# Reading a nanobody interface with a DUF2185 protein

The surface this nanobody covers, on a bacterial DUF2185 domain-containing protein, is a patch of strands and loops. The strands mix aromatic, aliphatic and polar side chains, while the loops are polar and often acidic.

Target sequence: MSLFNLFGKGKNDQNKPEFKFNDPENKAVFTCNHVVDEKCPILYASHDTDGDWQFLCGGNDHTEENAKLISLKNAVELDNTLNELFEMPIGVGAERNGIGGKWEPFRL

Starting nanobody: QLQLVESGGGLVQAGGSMRLSCAASGSISAAFFGWHRQAPGKQRELVAAIGPSVLFVDDSVKGRFTISRDNTKNTVYLQMNSLKVEDTAVYYCARFKLKGEGPNYWGQGTQVTVSS

Predicted structure:
């Protein structure tokens, strides 16, 4: 193993998703069937005033009928860039244009 | 405007059972409802939820609590069995909205006190 490979690779832990949230791993969070069943990217997040999280696709078709509950750990496993939101305060949401894109915050 | 009224709370001895009811002023058939509780000095936490494609019960009460609904009575229920002192809390019924399209609807709460 060369020293260049150790420094050039950077992130050998990419296969093992980190969990940076302070909430319990098994906390139930809201999502939509588009994310869970259709594998759509998570493009909307909210940290509601009651402490609940929502992680949704970027579409406009969100109803109680297509709502899903998953664990926060499962949400992070679906998309580990959600870890960027670990300090997002209650009452704030964020949107982005694609996975790995910049989260643009807004007040709920 | 939807109104939610909880009932069924009170004092019960540990090991006992209690059923909470949440009467809604409108149809619940396509709605996503949950029971939260707030113990003294703690944050409000989701205990159970029911919706068209969701049935959730928190690990802390799994096997002891059951959420159900009766669409003909516009009522959501929380059956609580094998109650423990740590289940003591104010229990709230809520209807959830996704994507922050306004506030969730909350009931006033019903006190559950479990004595040893």

All structures and outcomes here come from computation, not experiment. Residues are numbered sequentially along each chain, not by an antibody scheme. Each candidate mutates the nanobody, building on the best design so far and competing against it.

## 1. Ala31Tyr

Q: The starting nanobody has no reliable placement on the target, so its contacts are unknown. What does Ala31Tyr do in CDR1?

A: The larger side chain is predicted to be deleterious. The placement stays uncertain, leaving no structural explanation.

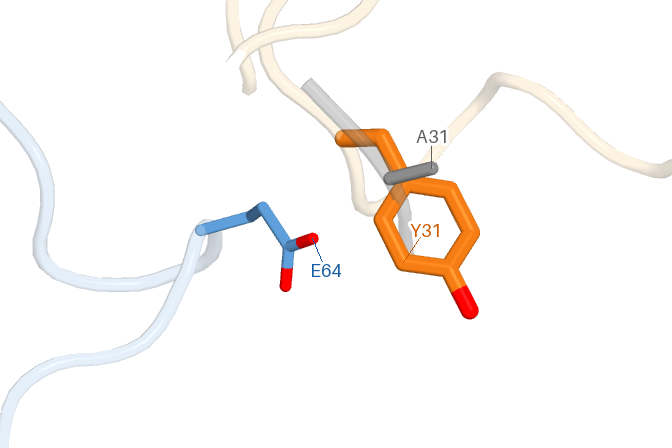
Ala31Tyr near target Glu64, with the old side chain gray, the new one orange and target residues blue. Throughout, dashed lines are the polar contacts of just the one model drawn; the text goes by what most predictions agree on, which may be fewer bonds.

## 2. Leu98Ser

Q: What if Leu98Ser puts a small polar group in CDR3?

A: Predicted affinity decreases, and leucine stays. Neither version has contacts we can trust.

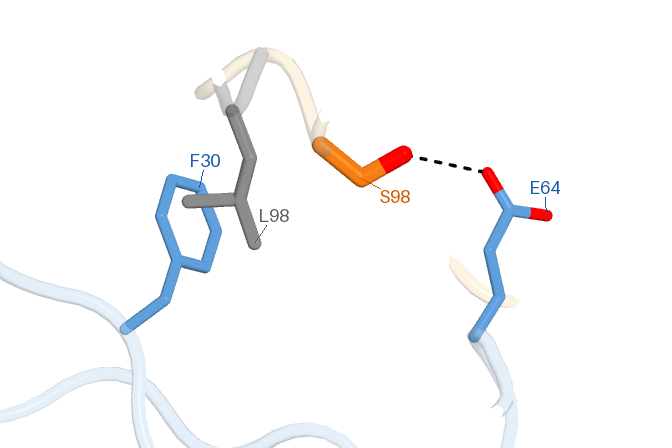
Leu98Ser near target Phe30 and Glu64, with the old binder overlaid on the new pose.

## 3. Lys99Gly

Q: Next door, Lys99Gly removes a long, positive side chain. How does it fare?

A: It comes out behind in the prediction, with the complex too uncertain to say why.

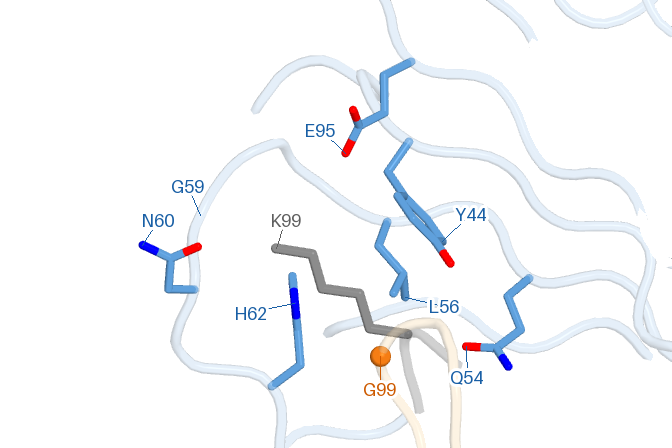
Lys99Gly near target Tyr44, Gln54 and Leu56.

## 4. Lys99His

Q: And Lys99His, which offers a mostly uncharged ring?

A: This is also a predicted loss, again without a settled binding geometry. Lysine remains.

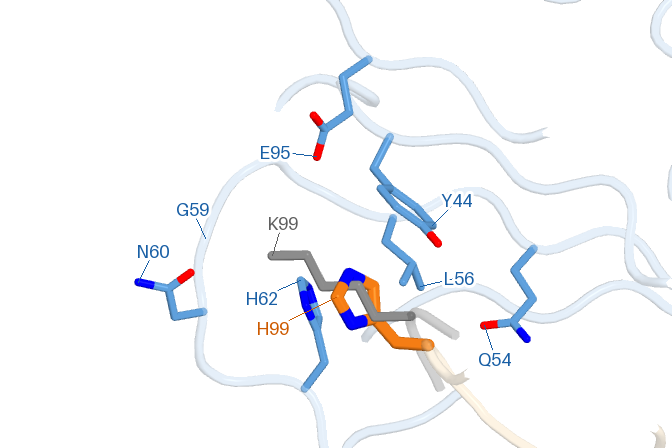
Lys99His near target Tyr44, Gln54 and Leu56.

## 5. Val54Asp

Q: In CDR2, Val54Asp replaces a hydrophobic group with an acid. What follows?

A: The mutation is predicted to be neutral and is not kept. The placement remains unresolved.

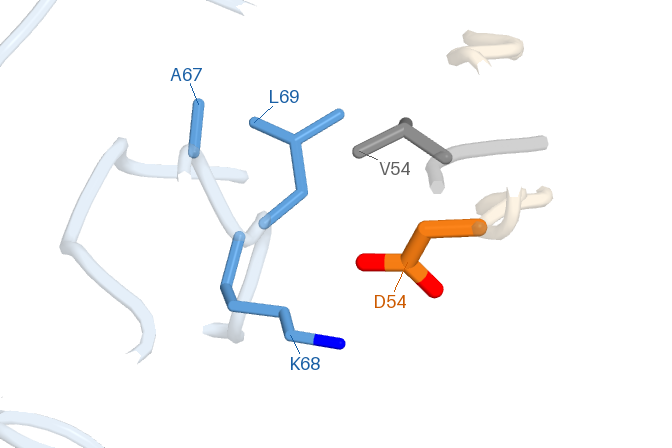
Val54Asp near target Ala67, Lys68 and Leu69.

## 6. Leu98Asp

Q: How about an acid in CDR3, through Leu98Asp?

A: It is expected to reduce affinity. There are no dependable contacts to read, but two unfavorable polar replacements suggest that position 98 prefers a hydrophobic residue.

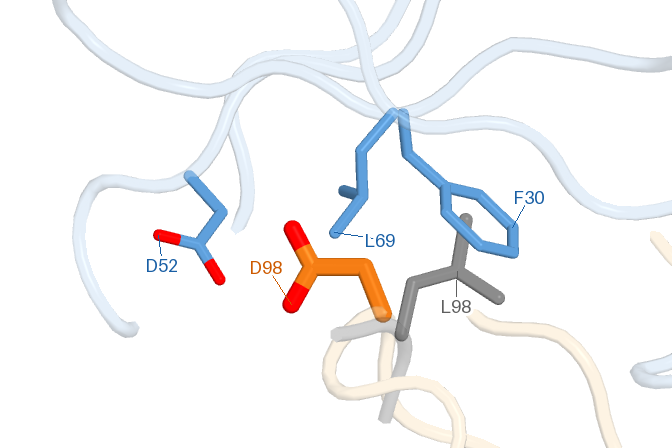
Leu98Asp near target Phe30, Asp52 and Leu69, with the old binder overlaid on the new pose.

## 7. Gly100Arg

Q: Still on the starting design, what happens when Gly100Arg adds a long, positive side chain to CDR3?

A: Predicted affinity increases, and the mutation is kept. The complex is now well defined, with Arg100 resting against target Tyr44 and forming a salt bridge to target Glu95. That pairing plausibly anchors the loop.

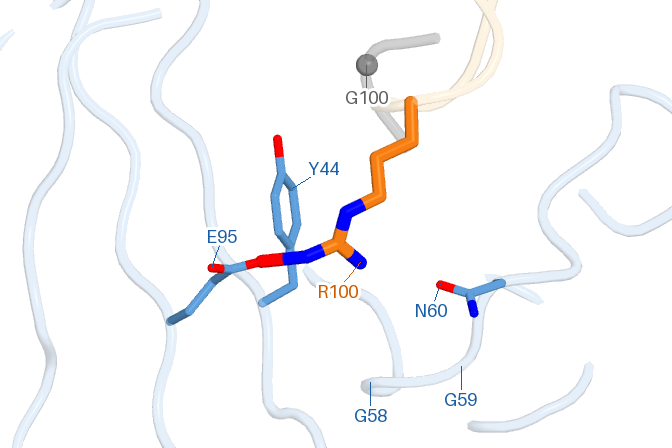
Gly100Arg near target Tyr44 and Glu95, with the old binder overlaid on the new pose.

## 8. Phe56Gln

Q: Phe56 in CDR2 lies against target Ala28 and Leu69. What does Phe56Gln do?

A: It is predicted to be deleterious and is dropped. The placement becomes uncertain again, suggesting that a polar amide cannot replace the ring on this hydrophobic patch.

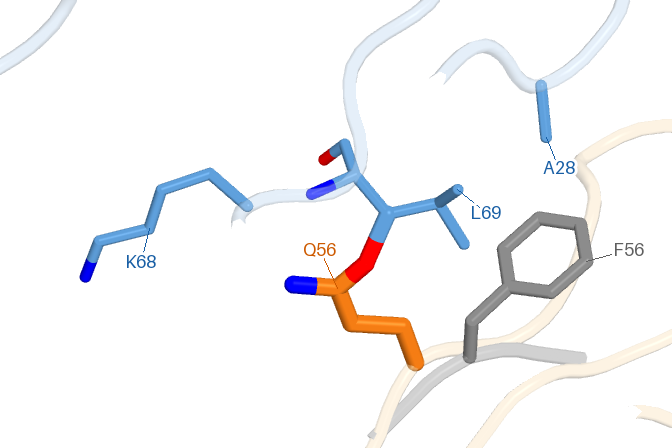
Phe56Gln near target Ala28, Lys68 and Leu69.

## 9. Phe96Arg

Q: Phe96 in CDR3 contacts target Phe30. How does Phe96Arg compare?

A: It comes out ahead in the prediction and is carried forward. Arginine keeps that contact and forms salt bridges with target Asp48, Asp50 and Asp52, while binder Ala30 loses its packing against target Glu65. Matching the acidic cluster probably helps.

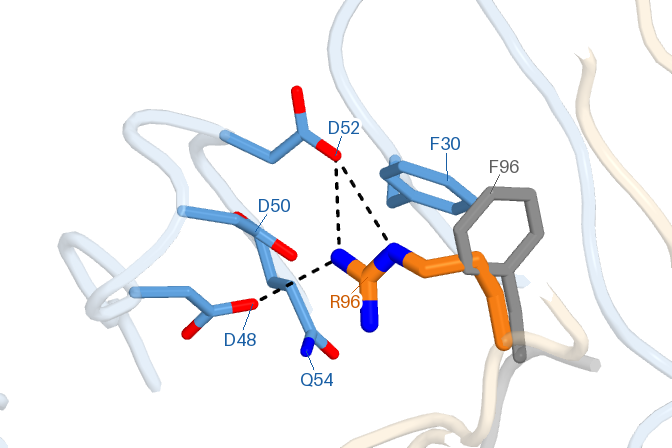
Phe96Arg near target Phe30, Asp48, Asp50 and Asp52.

## 10. Phe32Leu

Q: Phe32 in CDR1 touches target Phe30, Glu64, Ala67 and Leu69, with a backbone hydrogen bond to that glutamate. What comes of Phe32Leu?

A: A predicted gain, which is kept. Leucine retains the hydrogen bond and the contacts with target Phe30 and Glu64. Binder Leu46 shifts from target Leu69 to Phe30, binder Val54 and Ala30 meet target Leu69 and Glu65 respectively, and binder Pro52 and Lys97 stop packing against target Glu64. The smaller residue may let its neighbors settle better.

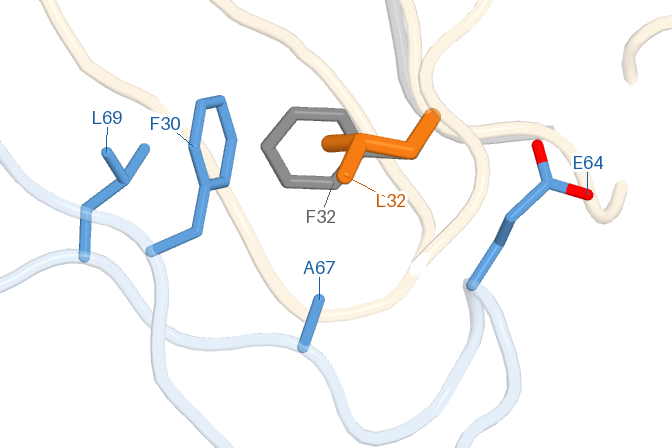
Phe32Leu near target Phe30, Glu64, Ala67 and Leu69.

## 11. Val54Glu

Q: Binder Val54 now sits against target Ala67 and Leu69. Where does Val54Glu lead?

A: Predicted affinity decreases, so valine stays. Glutamate gains a salt bridge to target Lys68 but gives up the packing, and binder Ser53 loses its hydrogen bond to the target Glu65 backbone. Aspartate may be neutral in candidate 5 because that design has no settled interface to disturb.

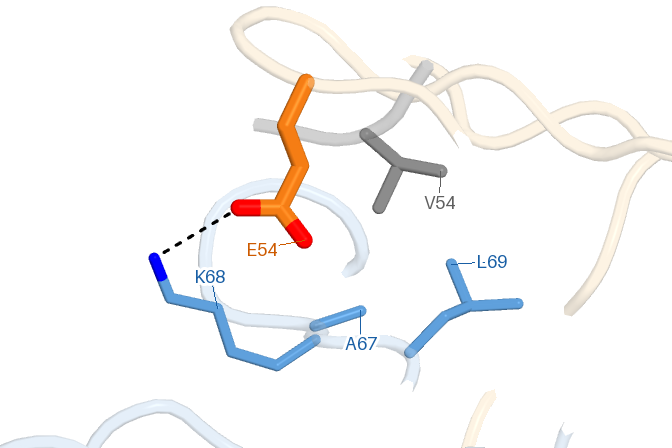
Val54Glu near target Ala67, Lys68 and Leu69.

## 12. Asn104His

Q: Asn104 in CDR3 only grazes target Asp50. What is the effect of Asn104His?

A: Predicted affinity is about unchanged, and asparagine stays. Histidine brushes target Asp48 and Gln54, while binder Lys97 regains packing against target Glu64. The position appears peripheral.

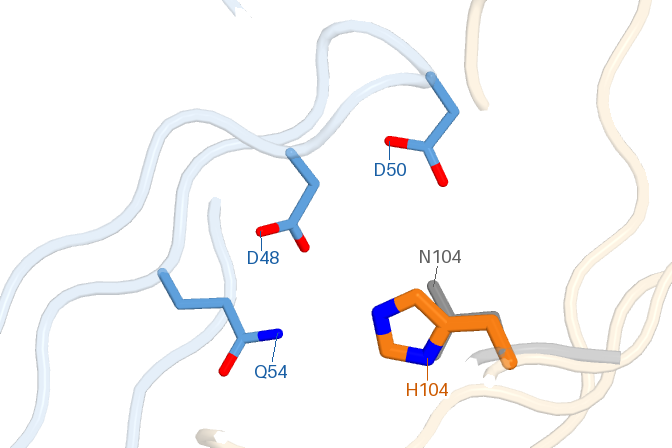
Asn104His near target Asp48, Asp50 and Gln54.

## 13. Lys99Gly

Q: Binder Lys99 now lies along target Tyr44 and Leu56. It hydrogen-bonds to the target Gly59 backbone and, through its own backbone, to target Gln54. What does Lys99Gly do here?

A: It is expected to enhance affinity and is adopted. Glycine keeps only the bond to target Gln54. Binder His36 and Leu98 gain packing against target Asp52 and Leu56 respectively, and binder Arg100 adds a backbone hydrogen bond to target Tyr44. Binder Arg96 loses packing against target Asp52, and binder Lys97 its salt bridge to target Glu64.

Glycine may let an already anchored loop fit more closely, which could explain the contrast with candidate 3.

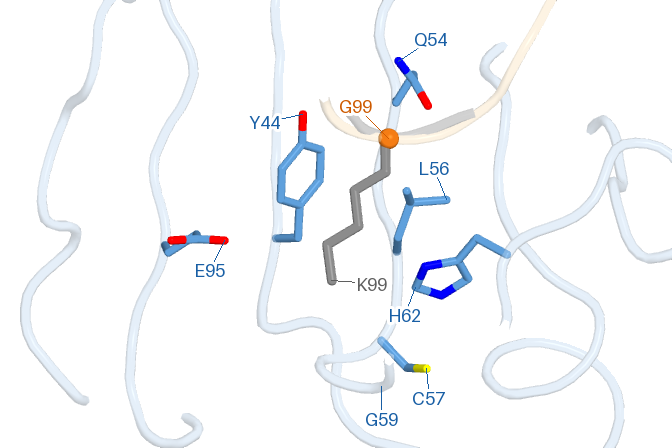
Lys99Gly near target Tyr44, Gln54, Leu56 and Gly59.

## 14. Phe33Met

Q: Phe33 in CDR1 makes no lasting target contact. How does Phe33Met fare?

A: It is predicted to be neutral and is set aside. Methionine also lacks a consistent partner, although several CDR3 contacts rearrange.

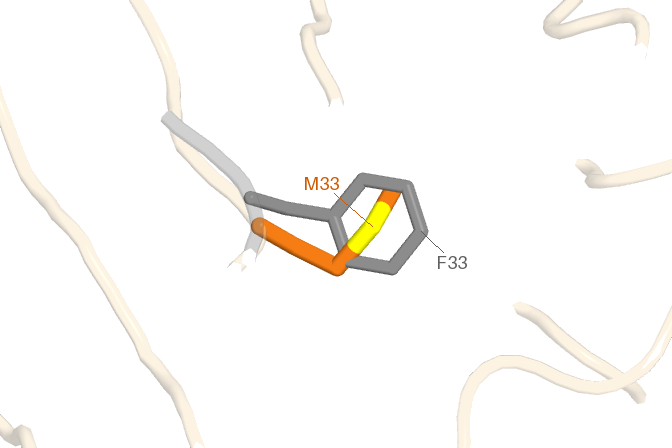
Phe33Met, with no target residue close enough to draw.

## 15. Phe33Met/Arg96Ile

Q: Binder Phe33 still lacks a partner, while binder Arg96 contacts target Phe30 and the aspartate cluster. What about Phe33Met/Arg96Ile?

A: The pair is predicted to be beneficial, and both are kept. Met33 has no steady contact, and Ile96 touches target Phe30 without the salt bridges. Binder Lys97 gains a backbone hydrogen bond to target Gln54 and a salt bridge to target Glu64. Binder Arg100 leaves target Tyr44, and binder His36 stops packing against target Asp52.

Since Phe33Met alone is neutral in the prediction, Arg96Ile probably drives the gain, though the two may cooperate. A compact side chain may seat the loop well enough to outweigh arginine's charge pairing.

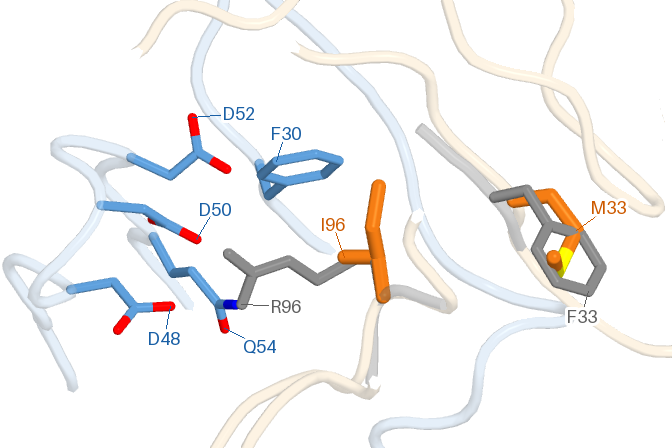
Phe33Met/Arg96Ile, with target Phe30, Asp48, Asp50, Asp52 and Gln54.

## 16. Leu98Ile

Q: Binder Leu98 contacts target His62 and Ala67. What does the isomer swap Leu98Ile bring?

A: The prediction is about level, so leucine stays. Isoleucine additionally reaches target Phe30, Leu56 and Thr63, and neighboring residues gain packing, but binder Glu101 approaches target Glu64. Repulsion between those acids may offset the added contacts.

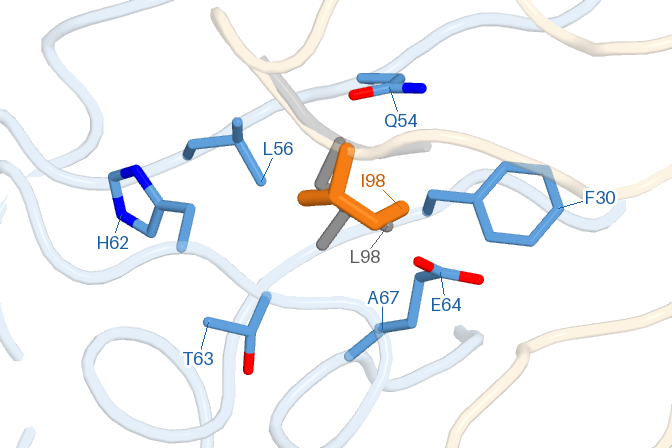
Leu98Ile near target Phe30, Leu56, His62 and Ala67.

## 17. Ala30Lys

Q: Ala30 in CDR1 just skims target Glu64 and Glu65. What does Ala30Lys do?

A: Predicted affinity hardly moves, and alanine stays. Lysine leans on target Glu65 without forming a salt bridge, so its charge seems to add little.

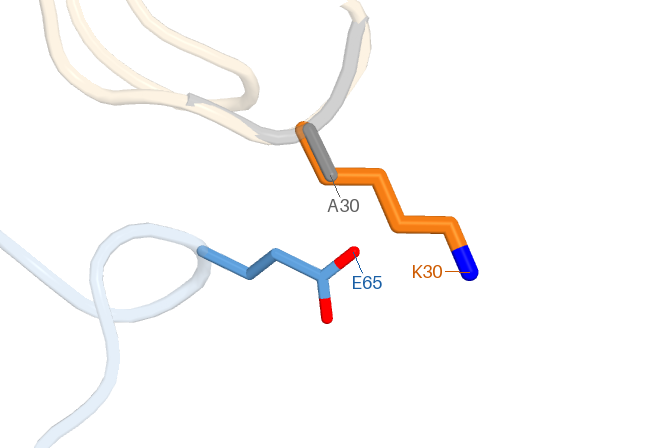
Ala30Lys near target Glu65.

## What this target wants

Candidate 15 is the overall best, with a confidently modelled interface and a large predicted gain over the start. It carries Phe32Leu/Phe33Met/Phe96Ile/Lys99Gly/Gly100Arg.

Final nanobody: QLQLVESGGGLVQAGGSMRLSCAASGSISAALMGWHRQAPGKQRELVAAIGPSVLFVDDSVKGRFTISRDNTKNTVYLQMNSLKVEDTAVYYCARIKLGREGPNYWGQGTQVTVSS

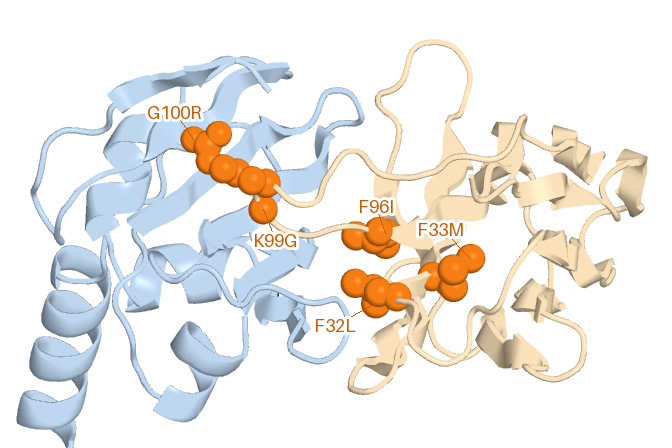
The final complex, with the target pale blue, the binder pale orange and side chains that differ from the start as orange spheres.

The predictions favor a CDR3 anchored by Arg100, which pairs with target Glu95 and lies against target Phe106. Binder Lys97 and Gly99 make backbone hydrogen bonds to target Gln54, with glycine favored only in the later, well-placed design. The positive side chains of binder Arg95 and Lys97 meet target Glu64.

They also favor medium-sized aliphatic residues at binder positions 32 and 96 against target Phe30, leucine or isoleucine at binder position 98, and hydrophobic Val54 and Phe56 from CDR2 over target Leu69. They argue against polar replacements at binder positions 56 and 98, and against trading the packing at position 54 for a salt bridge.